Student: A phenylalanine on one of the target's helices sits amid the site, touched by several binder side chains. The target is a putative quinol monooxygenase from Mycobacterium sp.: MAANNEVVLIAEATALPGKHDDLRHAFDILVRQTRAEEGVNAFILHEARDKPGHFMLYEVYRDQSAVEAHFATAHFGAIVKALAEFAEGGVPRLTYYTETGS

The starting nanobody is: QVQLQESGGGLVQAGGSLRLSCAASRSINSFYMVNWYRQPPGMQRELVATINKKDNTNYADSVKGRFTISRDRARNTVYLQMNSLKPEDTGVYYCNALGNDSSKGVTEFYWGQGTQVTVSS

Here is the predicted structure of the unmutated complex.
């Protein structure tokens, strides 16, 4: 597959006060389960250095079909529930990127 | 443009029923999931019910057995049937959907504007 079919996604969420560890745990499970998916090329959890409880996922999918497969998984459903319980706003902020080729 | 519009909210006595509707500006079959959230007075928004593309459902523990989420493909609408309502069910109820934005080709969460549900004792 040519690299220009890849989908690059940044997902961000901030834990509610007192929910940092709960949200981190939910993300750790999501990362492990998502890396088993065939169409996922990268899925890496980050926490902001100067904002404890602010998380960012760097996600790279082989193509749009792989994104759709990910959203259909049981573990995606589980993280949606966890975000509703533990994150500000109840949903992640999703930002899509195009690789510049550098 | 994806638009979601809730309806069916109102004032109801404890023990009563309401059915909320979420009408979408495009086919509801195009969403990976459709959710109902609620925001009680002075509290964080919470997930109430989910229905995915295959009609699998999930519910918050506080509403299991009382609320039912369903999809009517012919009417292009997702419903939340709320039975045995309690004062703690009071809040603004929001429809939320995850799907592709046809103008950008990316997947996003979309929100309705909300409908008020007030359950009196």
């Amino acid at each position: 597959m040519a690299a220009n079919n890849e989908v690059v996604l940044i997902a961000e969420a901030t834990a509610l006060p007192g929910k940092h560890d709960d949200l981190r745990h939910a993300f750790d499970i999501l990362v492990r389960q998502t890396r088993a998916e065939e169409g996922v090329n990268a899925f890496i959890l980050h926490e902001a250095r100067d904002k404890p409880g602010h998380f960012m996922l760097y996600e790279v999918y082989r193509d749009q079909s792989a994104v759709e497969a990910h959203f259909a998984t049981a573990h995606f459903g589980a993280i949606v529930k966890a975000l509703a319980e533990f994150a500000e706003g109840g949903v992640p902020r999703l930002t899509y990127y195009t690789e510049t080729g550098s | 443009q994806v638009q979601l519009q809730e309806s069916g909210g109102g004032l109801v006595q404890a023990g009563g029923s309401l059915r909320l509707s979420c009408a979408a500006s495009r086919s509801i079959n195009s969403f990976y999931m459709v959710n109902w959230y609620r925001q009680p007075p002075g509290m964080q928004r919470e997930l109430v019910a989910t229905i995915n593309k295959k009609d699998n459902t999930n519910y918050a523990d506080s509403v299991k057995g009382r609320f039912t989420i369903s999809r009517d493909r012919a009417r292009n609408t997702v419903y939340l049937q709320m039975n045995s309502l309690k004062p703690e069910d009071t809040g603004v109820y929001y429809c939320n959907a995850l799907g592709n934005d046809s103008s950008k080709g990316v997947t996003e969460f979309y929100w309705g504007q909300g409908t008020q549900v007030t359950v009196s004792s």

Tutor: That is target Phe71, numbering sequentially along each chain rather than by an antibody scheme. Every structure and binding verdict here is computed, not measured.

Student: The first variant changes the binder's CDR3 with p.Asn96Tyr, p.Asn100Asp and p.Gly105Asn. The old residues only graze the target: Asn96 at Val91, Asn100 at Gln64 and Glu68, Gly105 at Gln64. Where does it land relative to the start?

Tutor: Far below it in predicted binding, with no reliable pose. Such faint contacts don't explain the loss.

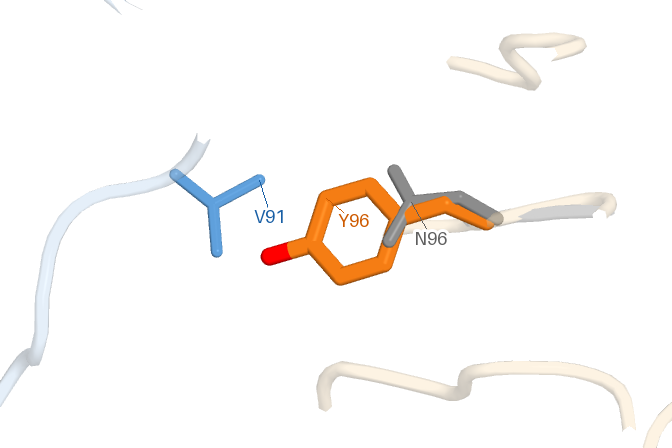
Binder p.Asn96Tyr is overlaid on the earlier pose near target Val91, with the old side chain gray, the new orange and the target blue. Each close-up shows one of several predicted models, with close polar atoms joined by dashes; the text goes by what most predictions agree on, which may be fewer bonds.

Student: Binder Tyr32 in CDR1 hydrogen-bonds to target Glu68 and rests against it and Phe71. Leu98 in CDR3 touches target Phe71 and Phe76. Would p.Tyr32Arg with p.Leu98Ile give me a better binder?

Tutor: No, a much worse one is predicted, and its placement is uncertain. Adding charge and changing branching beside those aromatic rings may spoil the fit.

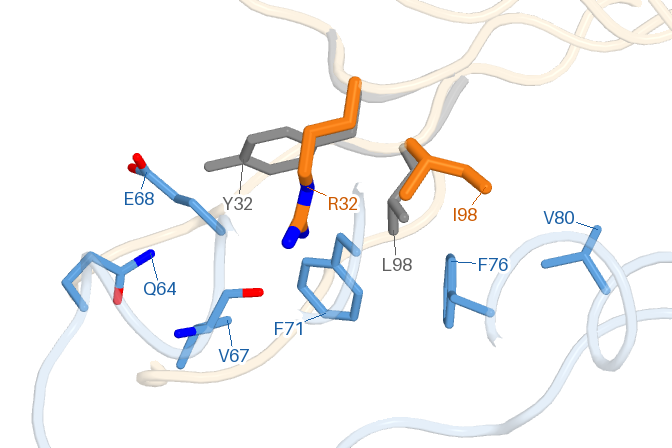
Binder p.Tyr32Arg and p.Leu98Ile are overlaid on the earlier pose near target Glu68, Phe71 and Phe76.

Student: At those same positions and the lightly touching Asn100, do p.Tyr32Phe, p.Leu98Phe and p.Asn100Ile weaken the binder?

Tutor: No, predicted binding is about unchanged, so the start stays. Phe32 keeps the packing without the hydrogen bond, and Ile100 meets target Glu68. Phe98 adds target Leu94, which binder Phe109 loses, so the changes may offset each other.

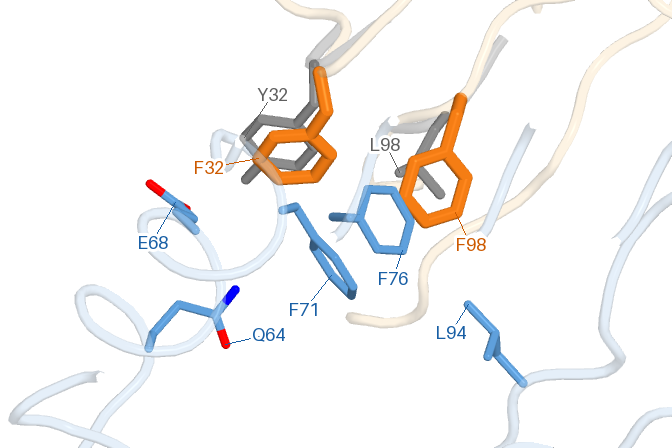
Binder p.Leu98Phe and p.Tyr32Phe appear with target Glu68, Phe71, Phe76 and Leu94.

Student: In CDR3, binder Thr107 touches target Phe71 and makes a backbone hydrogen bond to Tyr96. Is binding diminished by p.Thr107Ile with p.Tyr32Lys and p.Asn100Gly?

Tutor: Yes, greatly, in the prediction, and no dependable pose emerges. A positive charge again replaces the ring at binder position 32, a possible cause despite the nearby target Glu68.

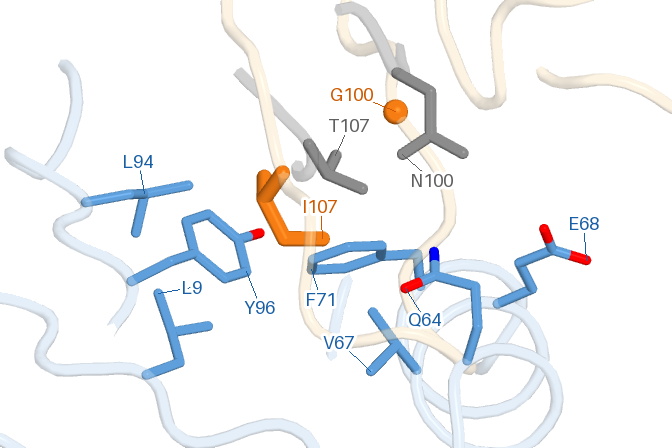
Binder p.Thr107Ile and p.Asn100Gly are overlaid on the earlier pose near target Gln64, Phe71 and Tyr96.

Student: Binder Phe109, also in CDR3, covers target Val91, Pro92 and Leu94. How would you classify the effect of p.Phe109Pro with p.Leu98Val and p.Asn100Ile?

Tutor: Predicted binding is sharply decreased, without a trustworthy pose. Two hydrophobic contact residues shrink, and proline may also distort the loop.

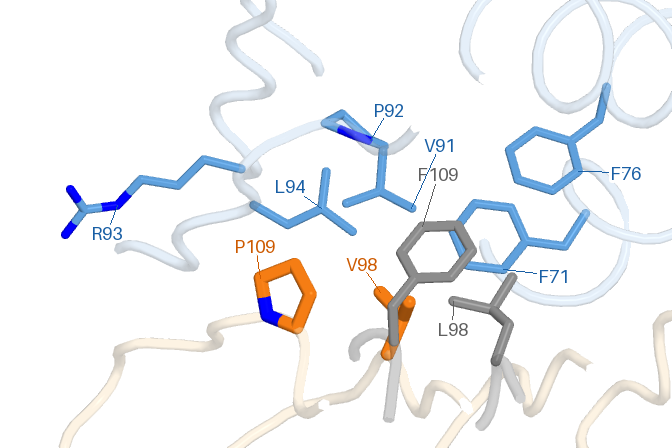
Binder p.Phe109Pro and p.Leu98Val appear with target Phe71, Phe76, Val91 and Pro92.

Student: Where do p.Asn96Met, p.Thr107Ser and p.Phe109Val land, given the old contacts with target Val91, Phe71 and their neighbors?

Tutor: Far below the start in predicted binding, with no convincing pose. Serine and valine both offer less nonpolar surface than the residues they replace, which could matter here.

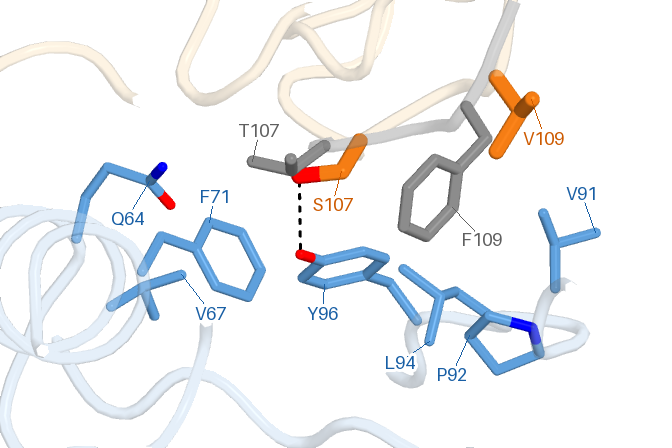
Binder p.Thr107Ser and p.Phe109Val appear with target Phe71, Val91, Leu94 and Tyr96.

Student: Binder Met33 in CDR1 touches target Phe76 and Val80, and Val106 in CDR3 touches Tyr96. Would ordering p.Met33His, p.Val106Tyr and p.Thr107Leu get me a better binder?

Tutor: No, a roughly equivalent one is expected, so the start stays. His33 keeps target Phe76 and trades Val80 for a hydrogen bond to Phe71's backbone. Tyr106 and Leu107 retain their predecessors' contacts, which may be why little changes.

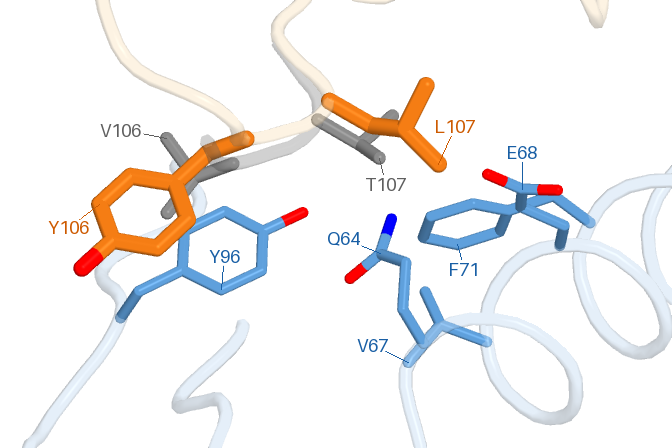
Binder p.Thr107Leu and p.Val106Tyr appear with target Phe71 and Tyr96.

Student: Binder Asn56 in CDR2 has no steady contact, while Val106 and Thr107 sit by target Tyr96. Do p.Asn56Asp, p.Val106Thr and p.Thr107Val make a weaker binder?

Tutor: No, a much stronger one is predicted, and it becomes the best design so far. Val107 nestles among target Leu9, Phe71, Leu94 and Tyr96, pairing backbones with Leu94. Thr106 moves to target Thr95, and Asp56 brushes Ala72. Binder Gly105 and Asn100 gain hydrogen bonds to target Tyr96, though Phe109 loses Leu94. Valine resembles threonine with a methyl replacing the hydroxyl, so it plausibly suits this greasy pocket and lets CDR3 lie along the target strand. No mutation can take sole credit.

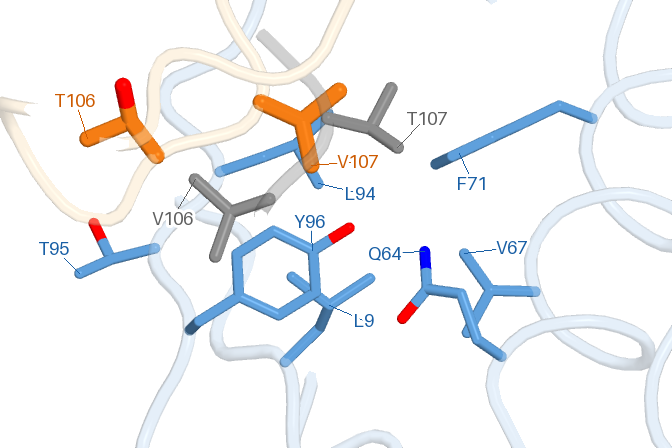
Binder p.Thr107Val and p.Val106Thr appear with target Leu9, Phe71, Leu94, Thr95 and Tyr96.

Student: Building on that design, is binding diminished by p.Ser30Gly and p.Met33Leu in CDR1? Ser30 has no steady contact, and Met33 touches target Phe76 and Val80.

Tutor: Yes, heavily, as modelled. Leu33 keeps both partners and Gly30 has none, but the pose shifts. Binder Tyr32 and Asn52 lose hydrogen bonds to target Gln64 and Ala72, while the framework gains contacts elsewhere. Leucine's branching or glycine's flexibility might change how the loop sits.

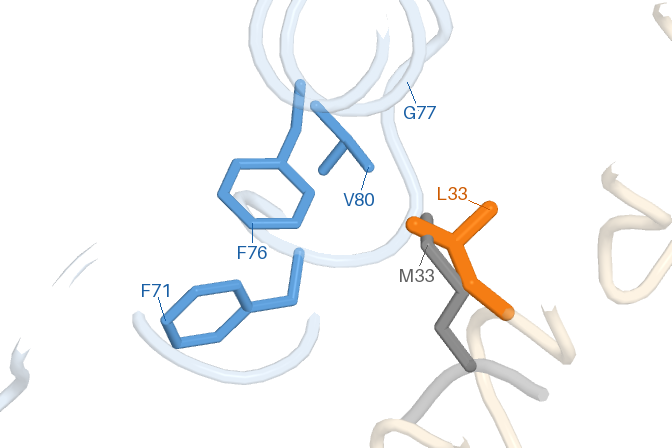
Binder p.Met33Leu appears with target Phe76 and Val80.

Student: How would you classify p.Asp56Asn, p.Leu98His and p.Phe109Ile? The old residues brush target Ala72, touch Phe71 and Phe76, and cover Val91 and Pro92, respectively.

Tutor: Predicted binding is greatly decreased, and the pose is unresolved. A polar histidine against two phenylalanines and a lost ring at binder position 109 are both suspects.

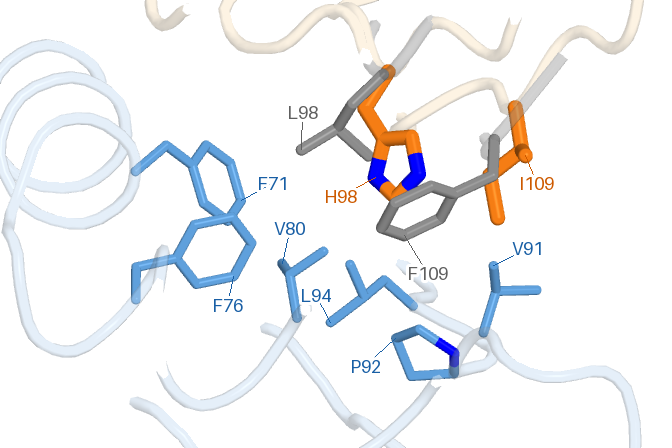
Binder p.Phe109Ile and p.Leu98His are overlaid on the earlier pose near target Phe71, Phe76, Val91 and Pro92.

Student: Binder Lys53 in CDR2 grazes target Glu68, Thr106 touches Thr95, and Val107 occupies the pocket. Where do p.Lys53Asn, p.Thr106Trp and p.Val107Ile land against the best design so far?

Tutor: Far below it, by prediction. Asn53 brushes target Ala72, and Trp106 turns to Tyr96. Ile107 keeps target Phe71 but switches its backbone bond from Leu94 to Tyr96, and Asn100 loses its hydrogen bond. CDR3 seems to slip back toward its starting arrangement, perhaps from added bulk.

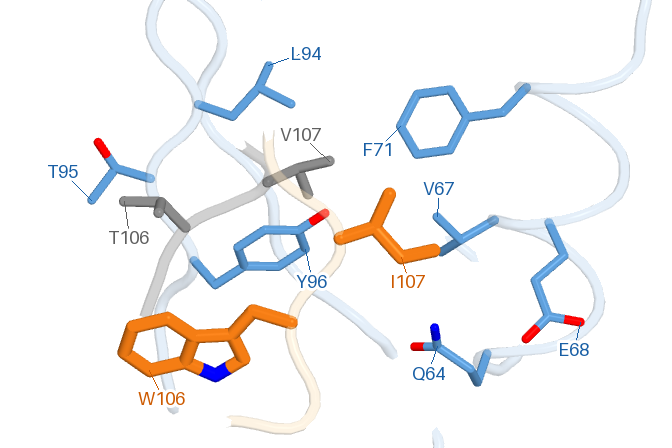
Binder p.Val107Ile and p.Thr106Trp appear with target Phe71, Leu94, Thr95 and Tyr96.

Student: Binder Gly105 pairs backbones with target Tyr96, and Phe109 covers Val91 and Pro92. Would p.Gly105Asn with p.Phe109Tyr be a better binder?

Tutor: No, it is predicted to be worse. Both positions keep their contacts, which leaves the loss unexplained.

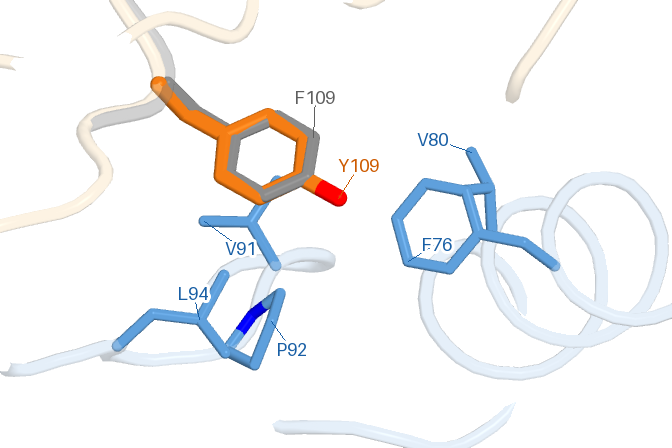
Binder p.Phe109Tyr appears with target Val91 and Pro92.

Student: Binder Gly99 in CDR3 has no steady contact. Does p.Gly99Ala, with p.Val107Ile in the pocket, weaken binding?

Tutor: Yes, it is computed to be weaker. Ala99 gains no steady contact. Ile107 lies against target Val67, Glu68 and Phe71, again losing the Leu94 backbone bond. The repetition suggests isoleucine fits the pocket less well than valine, though it never changes alone.

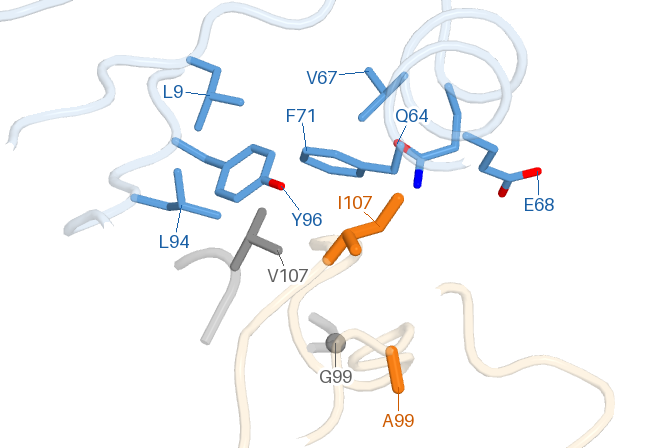
Binder p.Val107Ile and p.Gly99Ala appear with target Val67, Glu68, Phe71 and Leu94.

Student: Is binding diminished by p.Asp56Trp and p.Gly105Met, replacing the residues beside target Ala72 and Tyr96?

Tutor: Yes, the prediction has it diminished. Trp56 reaches target Ala74 and Gly77, and Met105 keeps the backbone bond, so the contacts offer no clear cause. The loop may need glycine's backbone freedom at 105.

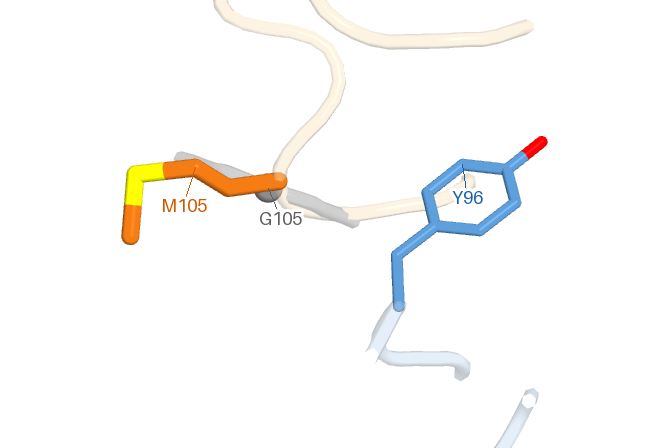
Binder p.Gly105Met appears with target Tyr96.

Student: Binder Tyr32 now hydrogen-bonds to target Gln64 while touching Glu68 and Phe71, and Asn52 in CDR2 bonds to Ala72's backbone. How do you classify p.Tyr32Val and p.Asn52Val, with p.Phe109Leu over target Val91 and Pro92?

Tutor: Predicted binding is steeply decreased, with no credible pose. Removing two rings and two side-chain hydrogen bonds together probably costs too much.

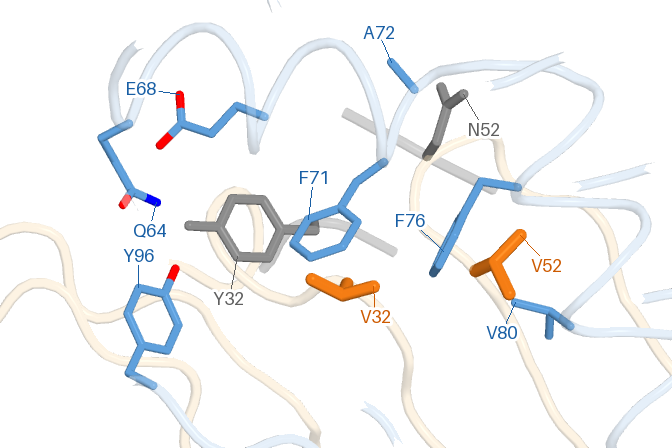
Binder p.Tyr32Val and p.Asn52Val appear with target Gln64, Glu68, Phe71 and Ala72.

Student: Where does p.Tyr32Phe with p.Thr106Val land? Each removes a hydroxyl, one by target Gln64, the other by Thr95.

Tutor: Far below the best design so far in predicted binding. Phe32 keeps its packing but loses the Gln64 bond, and Val106 returns to target Tyr96. Phe32 is tolerated in the earlier variant with Phe98, so either its missing hydroxyl matters more in this arrangement or Thr106 helps position CDR3.

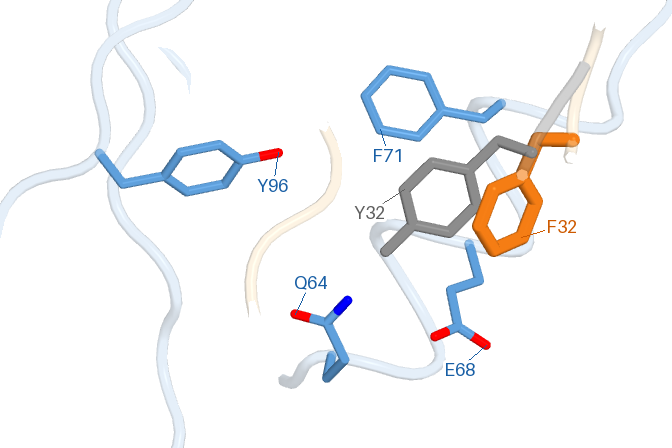
Binder p.Tyr32Phe appears with target Gln64, Glu68 and Phe71.

Student: Binder Lys54 in CDR2 touches target Ala72, and Asn100 touches and hydrogen-bonds to Tyr96. Would p.Lys54Arg with p.Asn100Asp give me a better binder?

Tutor: Yes, a better one is predicted, and it becomes the best design so far. Both keep their contacts, so the cause is unclear. Aspartate may accept a stronger hydrogen bond from target Tyr96, but it also occurs in the poorly scoring first variant, so any benefit may depend on context.

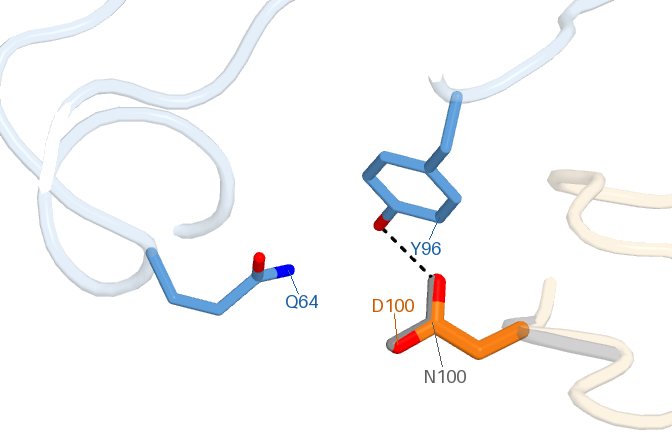
Binder p.Asn100Asp appears with target Gln64 and Tyr96.

Student: From there, do p.Leu98Arg, p.Asp100Glu and p.Phe109Trp weaken the binder? The old residues meet target Phe71 and Phe76, Tyr96, and Val91 and Pro92, respectively.

Tutor: Yes, it is predicted to be far weaker, with no settled pose. Burying arginine's charge is a likely problem, and the other two larger side chains may crowd the interface.

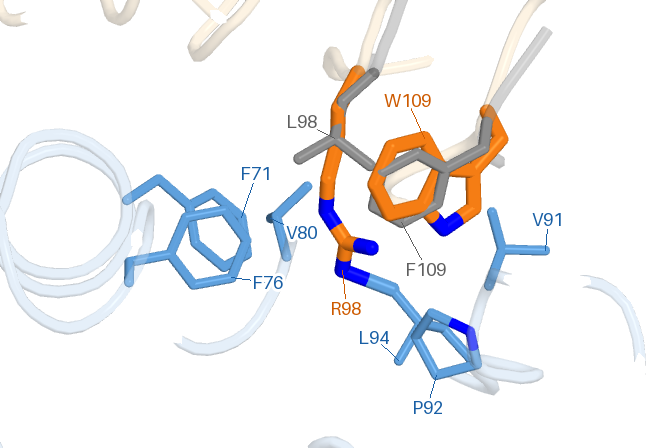
Binder p.Phe109Trp and p.Leu98Arg appear with target Phe71, Phe76, Val91 and Pro92.

Student: Which design is best overall?

Tutor: The one carrying p.Lys54Arg, p.Asn56Asp, p.Asn100Asp, p.Val106Thr and p.Thr107Val. It has a confident modelled interface and far better predicted binding than the start: QVQLQESGGGLVQAGGSLRLSCAASRSINSFYMVNWYRQPPGMQRELVATINKRDDTNYADSVKGRFTISRDRARNTVYLQMNSLKPEDTGVYYCNALGDDSSKGTVEFYWGQGTQVTVSS

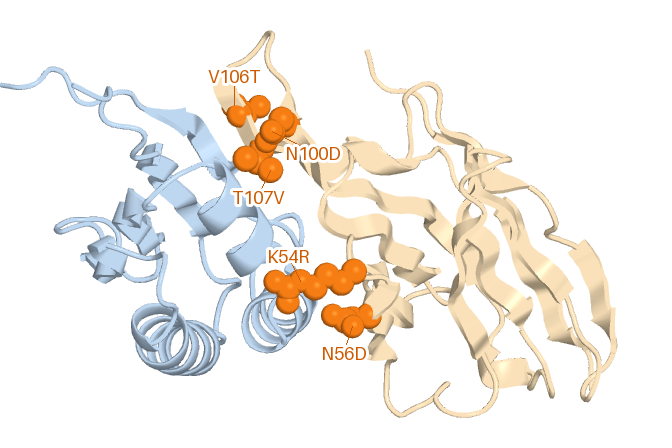
The final complex shows the target in pale blue, the binder in pale orange, and side chains differing from the start as orange spheres.

Student: What does this target want from a binder?

Tutor: The predictions favor hydrophobic cover for its nonpolar face: binder Val107 among target Phe71, Leu94 and Tyr96, Leu98 on Phe71 and Phe76, Met33 on Phe76, and Phe109 over Val91 and Pro92. They favor CDR3 pairing with the target strand through the backbones of Gly105 and Val107, with Thr106 beside target Thr95.

Polar contacts complete the favored interface. Binder Tyr32 bonds to target Gln64 while its ring meets Phe71, Asp100 bonds to Tyr96, Asn52 bonds to Ala72's backbone, and Lys53 forms a salt bridge with Glu68.

The predictions disfavor variants that lose the ring at binder position 32, put polar or beta-branched residues at 98, replace Gly105 or Phe109, or enlarge Val107 to isoleucine. Since mutations always come in groups, these preferences remain inferences.